User: What surface of the target does this minibinder cover? The target is a thiol:disulfide interchange protein from Pseudomonadota.

Target sequence: MTSVATAKGIGQSRRHWLWLLSAALVGGGLTYGLKRQGPDAVLDLTFSDSAGVQSSLAAFRGKVVLVNLWATWCAPCREEMPALDRLQRKLGGPDFQVVALSMDRGGVPAVNRFYQDVGVRNLPVFVDASGTVLRQAGATGLPTTLLFDREGREIGRFVGPAEWDGPRIEAILKSAITRNGGKTS

Starting binder: QIEYDDDPETYPAPTDEFIDELYAALDDDDAVDAIVERYLAQFPSRRYKRYMREYVRELLRQRRQQQ

Model: It covers the target's W73 and neighbouring C74, A75 and P76, the loop around L142, and a charged flank bearing R105 and R113. The binder meets these with a loop and its first and third helices. Every structure and outcome here is a computed prediction, unconfirmed by experiment.

User: What happens with the binder mutations I19M, R47L, Y48R and E58D?

Model: I19 lies against target R105 and Y48 against target W73, while R47 and E58 form salt bridges with target E79 and R113. The modelled interface deteriorates sharply, leaving no reliable placement. Disrupted charge pairing may contribute, but no mutation can be singled out.

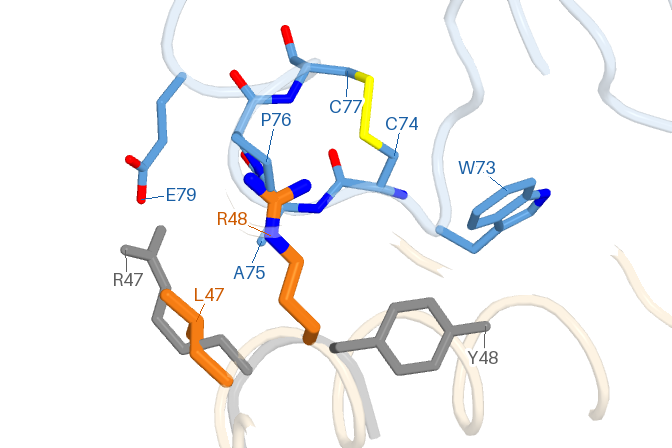
R47L and Y48R on the earlier pose near target W73, A75 and E79, with old side chains gray, new ones orange and target residues blue. Here and below, any dashes link polar atoms that lie close in one sampled model; the description keeps to bonds found in a majority of the models.

User: What about E9P with Y51A?

Model: E9, in the loop, grazes the target around P161, and Y51, in helix 3, rests on target W73, A75 and R78. The modelled interface improves, making this variant the running best. P9 and A51 make only light contact. Binder Y11 gains target C74 and A75, and D16 pairs with target R135, although R47 loses its salt bridge and A13 and Y48 loosen from target W73. Proline may stiffen the loop, or alanine may let it settle closer.

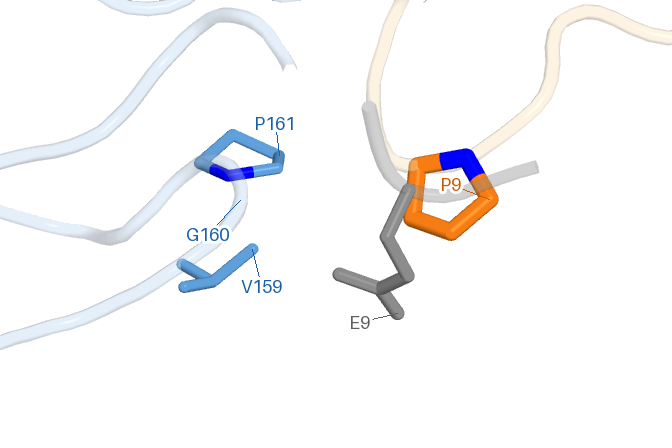
E9P beside target V159, G160 and P161.

User: And P12F with E17L?

Model: P12 skims target W73, T140 and G141, while E17 in helix 1 has no lasting contact. A large deterioration follows, and the binder's position becomes uncertain. Possibly the loop needs proline's rigidity here.

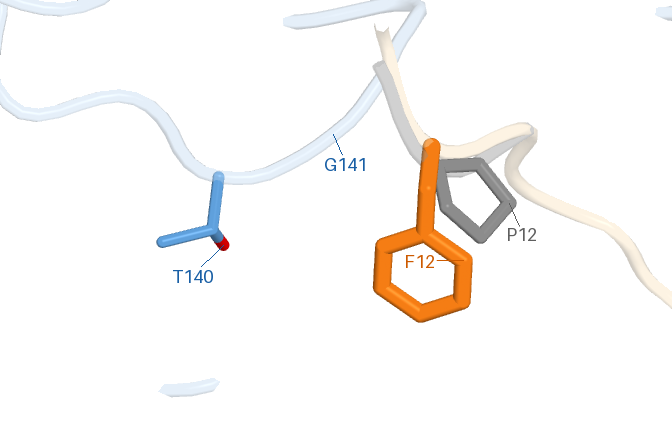
P12F near target T140 and G141.

User: How do Y11F, A51V, Y55M and L59W fare?

Model: Y11 covers target W73 through P76, and A51 brushes W73. Y55 leans on that same tryptophan and hydrogen bonds to the backbone of target R105, a residue L59 also contacts. The modelled interface deteriorates greatly, with no dependable pose. Methionine cannot keep Y55's hydrogen bond, one of several possible causes.

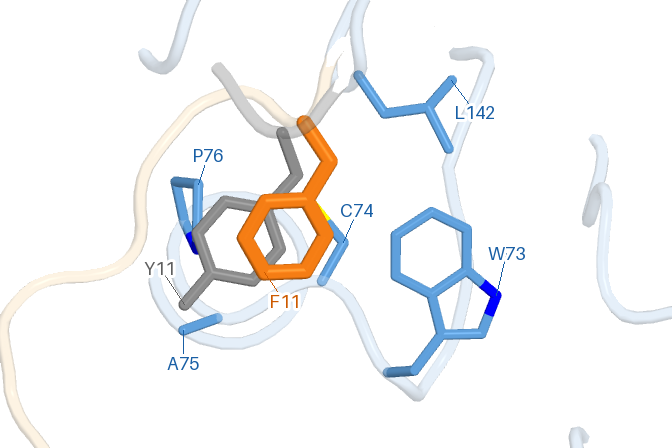
Y11F on the earlier pose, with target W73 through P76 and L142.

User: What do Y23E and Y55I do?

Model: Y23 lightly touches target R105, and Y55 links that residue's backbone to target W73. The binder loses any clear placement as the modelled interface deteriorates severely. Isoleucine offers neither a flat ring nor a hydroxyl, which may matter, though Y23E could share the blame.

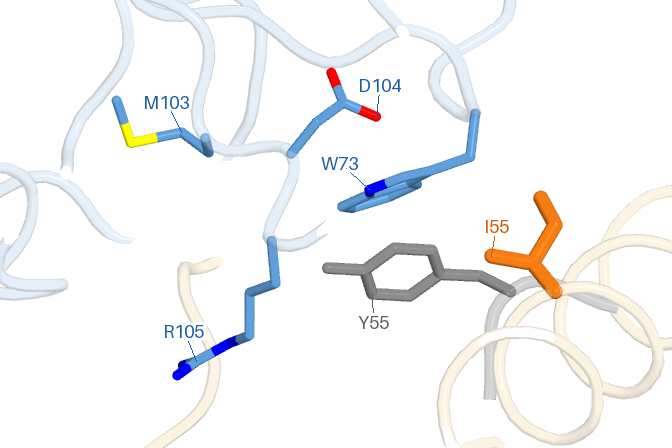
Y55I on the earlier pose, near target W73 and R105.

User: Suppose the mutations are Y11L and M52I?

Model: Besides covering target W73 through P76, Y11 makes a backbone hydrogen bond with target L142. M52 sits against target W73. This variant's modelled interface deteriorates markedly. L11 keeps the hydrogen bond but loses target A75, and I52 still reaches W73. Branched side chains may fit this surface less closely than an aromatic ring and a flexible methionine.

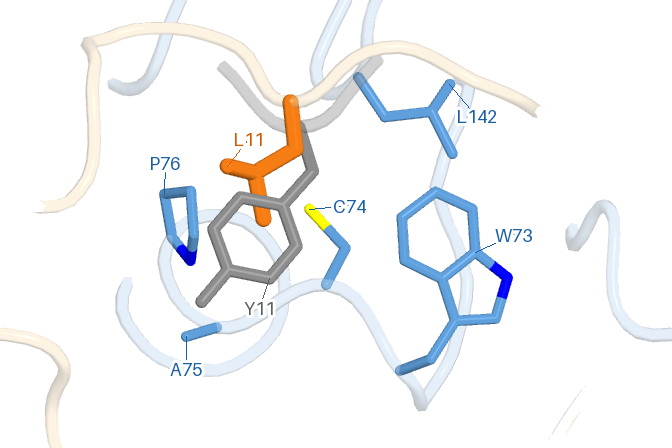
Y11L beside target W73 through P76 and L142.

User: And P8S with Y11W?

Model: P8 just reaches target P76, at the edge of the patch under Y11. Here the modelled interface improves, and both mutations join the running best. S8 remains peripheral, and W11 keeps tyrosine's partners, including the backbone bond to target L142. The broader ring plausibly covers the patch more fully, although its effect is not separated from serine's.

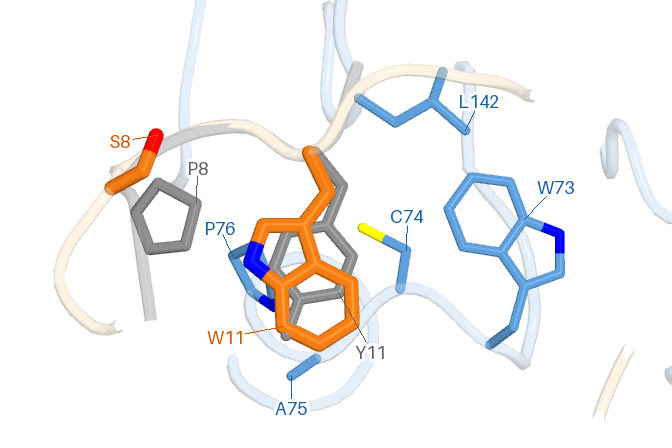
Y11W and P8S with target W73 through P76 and L142.

User: What comes of P9F and Y55F?

Model: P9 sits loosely by target G160 and P161, while Y55 contacts target W73 and R105. The modelled interface deteriorates steeply, and no trustworthy pose emerges. F55 lacks the hydroxyl that would bond to the target's backbone, and F9 gives up proline's constraint, so either could be responsible.

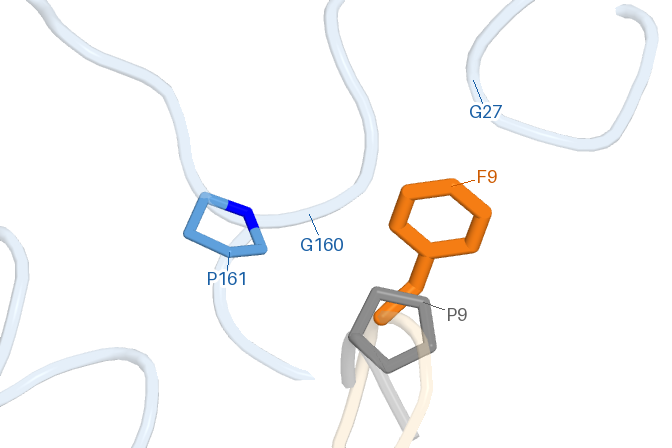
P9F near target G160 and P161.

User: How about E3P, L22V, L26V and V32A?

Model: None has a steady target contact: E3 and L26 lie in loops, L22 in helix 1 and V32 in helix 2. The modelled interface improves, so all four are carried forward in the running best. The replacements also stay off the target, so contacts do not explain the gain.

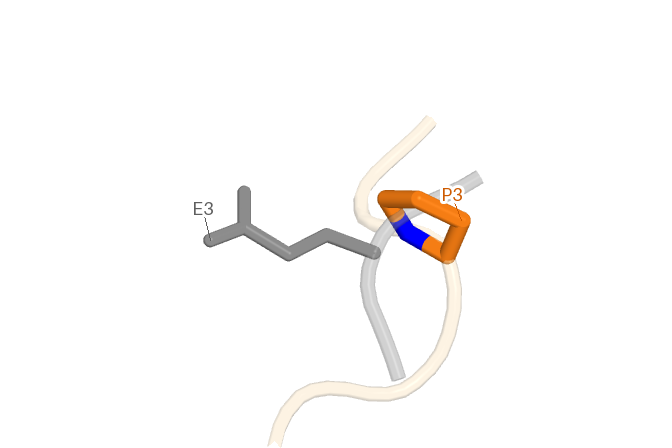
E3P, with no target residue close enough to draw.

User: What about P9E, T10K, I19L and Y23Q?

Model: P9 grazes target P161, and T10 nestles against target G141, L142 and V159. I19 and, faintly, Y23 meet target R105. The modelled interface deteriorates heavily. Yet E9 moves against target P161, L19 keeps its contact, and binder Q23, D16 and D20 add polar bonds to target R105. K10 loses target L142, suggesting that a long, charged side chain suits this nonpolar spot poorly.

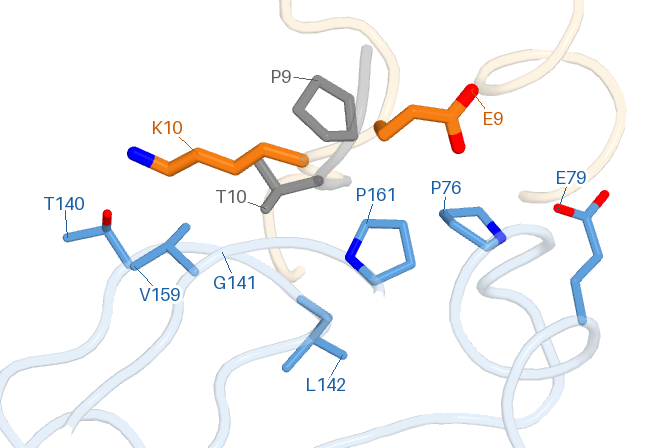
T10K and P9E near target G141, L142, V159 and P161.

User: And T10I with Y23L?

Model: T10 occupies that nonpolar spot, and Y23 is at the fringe of target R105. The modelled interface is essentially unchanged, and the running best stays. I10 trades target L142 for G160, L23 remains marginal, P9 settles against target P161, and D20 pairs with target R105. Isoleucine may be tolerated because it branches like threonine.

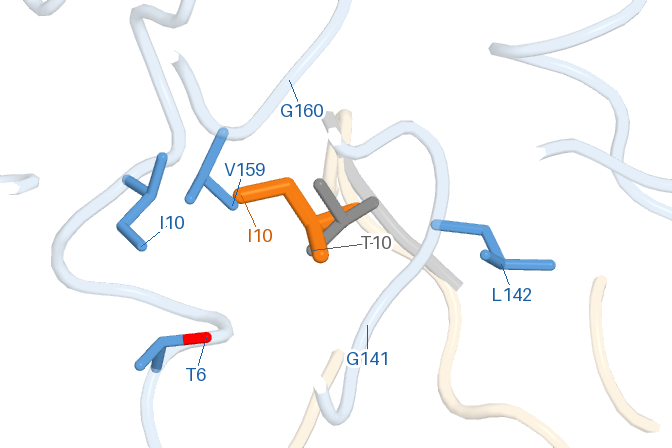
T10I near target G141, V159 and G160, with the old binder laid onto the new pose.

User: What if T10I comes with W11F, P14F and Q62R?

Model: T10 and W11 meet the target around L142 and C74, P14 rests on target W73, and Q62 skims target G106 and R113. The result is a severe deterioration without a reliable pose. Since T10I is tolerated alongside Y23L, suspicion falls on the smaller ring at 11, the lost proline or the added positive charge near target R113.

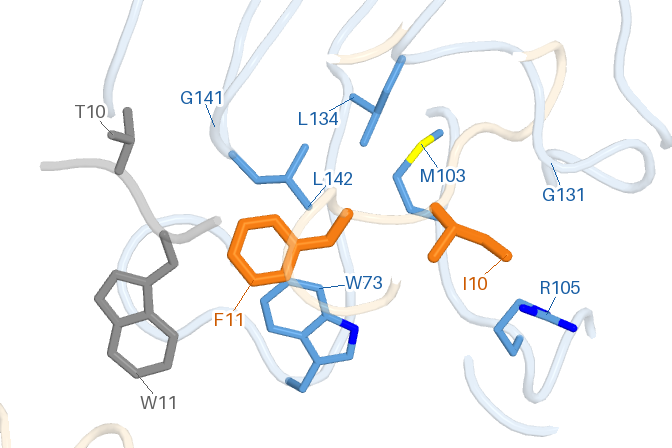
W11F and T10I on the earlier pose, with target W73, G141 and L142.

User: How does I19V with Y23L turn out?

Model: Both helix 1 residues face target R105, I19 more closely. The modelled interface holds about level, so neither is kept. V19 still contacts that arginine and D20 gains a salt bridge to it, while R47 loses its bridge to target E79, which the running best has regained. A smaller aliphatic residue seems adequate at 19.

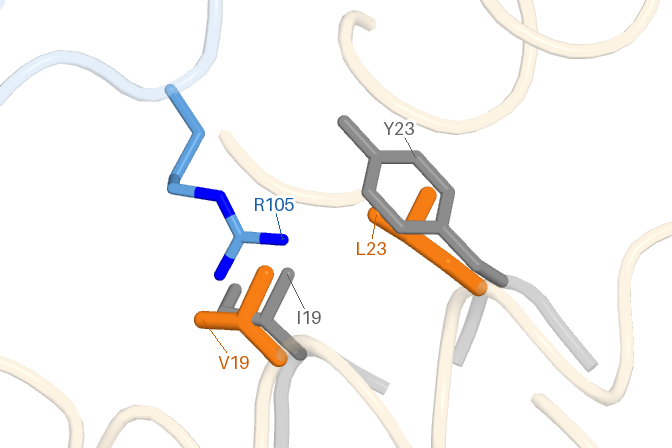
I19V and Y23L beside target R105.

User: What follows from A13D, P14A, Y55W and L59I?

Model: In the running best, A13, P14 and Y55 surround target W73, and L59 lies along target R105. The modelled interface deteriorates drastically, leaving the pose unresolved. Adding a charge beside the target's tryptophan while reshaping its other neighbours probably spoils a nonpolar enclosure.

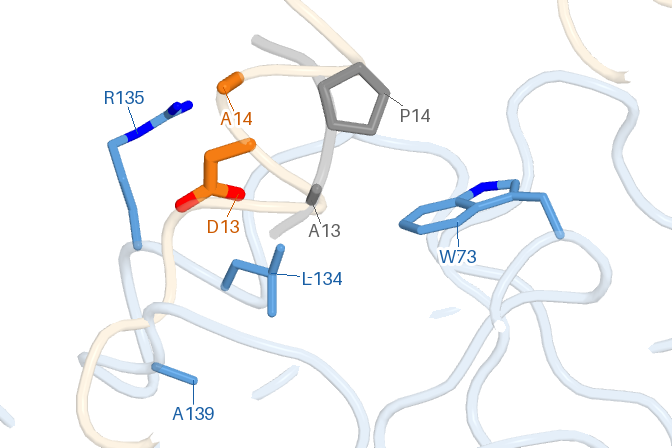
A13D and P14A on the earlier pose, near target W73, L134 and R135.

User: And P12K with D16R?

Model: P12 makes glancing contact around target T140, and D16 forms a salt bridge with target R105. The modelled interface deteriorates. K12 stays peripheral, R16 only brushes target S130 and G131, and I19 loses target R105. Charge reversal is a likely cause, though the proline is lost too.

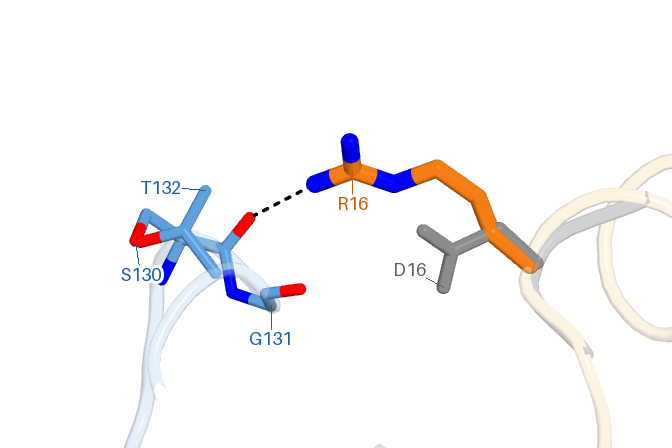
D16R near target S130, G131 and T132, with the old binder laid onto the new pose.

User: What do A13H and E58W bring?

Model: A13 touches target W73, and E58 pairs with target R113. They bring a deterioration of the modelled interface when replaced, despite added contacts. H13 reaches target L134 and hydrogen bonds to the backbone of target M103, while W58 lies on target P109, A110 and R113. These and other gains may not repay the lost salt bridge and L59's separation from target R105.

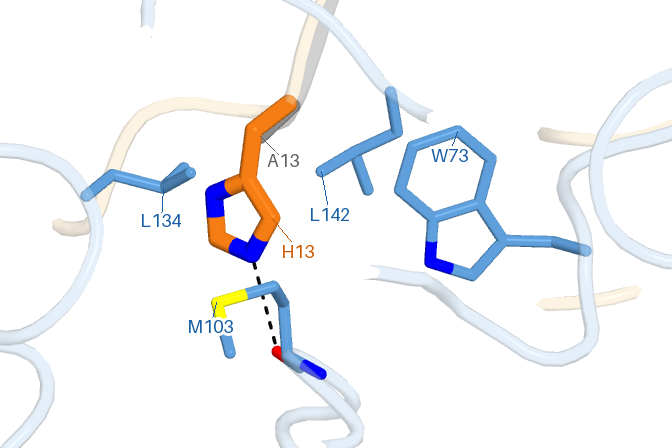
A13H among target W73, M103 and L134, with the old binder laid onto the new pose.

User: And E58W together with M52F?

Model: M52 rests against target W73, and E58 supplies the bridge to target R113. The modelled interface deteriorates sharply. F52 scarcely reaches target W73, A13 shifts from it to target L142, and W58 meets target G106 and A110. A rigid ring at 52 may disturb the fit around the target's tryptophan, compounding the missing charge pair.

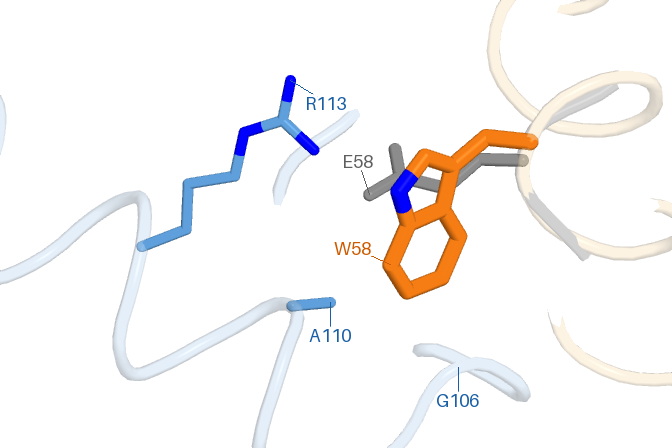
E58W near target G106, A110 and R113, with the old binder laid onto the new pose.

User: What happens with Y48I and Q62Y?

Model: Both touch the target lightly, Y48 at W73 and Q62 at G106 and R113. The modelled interface deteriorates greatly. I48 has no stable contact, and Y62 leans on target G106. A13 leaves target W73 for a backbone bond with target T140, and R47's salt bridge disappears. Even peripheral residues may help set the binder's orientation.

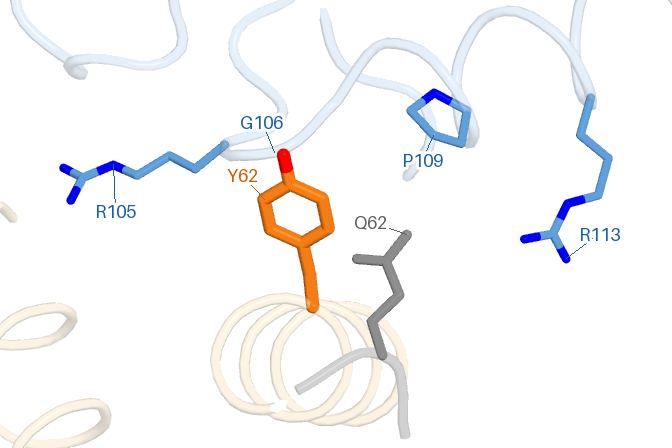
Q62Y near target R105, G106 and R113.

User: Which design is best overall?

Model: The one carrying E3P, P8S, E9P, Y11W, L22V, L26V, V32A and Y51A. Its modelled interface is greatly improved over the start and is predicted with confidence.

Its sequence: QIPYDDDSPTWPAPTDEFIDEVYAAVDDDDAADAIVERYLAQFPSRRYKRAMREYVRELLRQRRQQQ

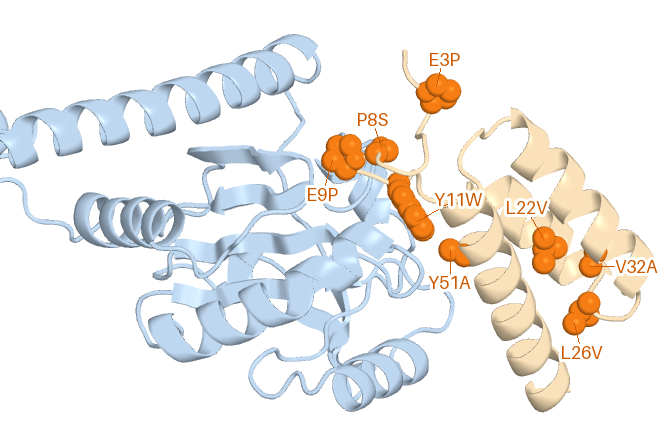
The whole final complex, with the target pale blue, the binder pale orange and side chains that differ from the start as orange spheres.

User: So what does this target want from a binder?

Model: The predictions favor a loop with proline at 9 and 12, a compact branched residue at 10, and tryptophan at 11, covering target W73 through P76 and bonding by its backbone to target L142. They favor enclosing target W73 with the binder's A13, P14, M52 and Y55, with alanine at nearby 51. Y55 also hydrogen bonds to the backbone of target R105, and aliphatic residues at 19 and 59 flank that arginine. Acidic D16 and E58 complement target R105 and R113, while basic R47 faces target E79.

The predictions argue against replacing Y55, removing those charge pairs, or putting bulk or charge at 13, 14 and 52. Extra contacts alone do not ensure a better modelled interface. Because the mutations come in groups, each preference for a single position remains an inference.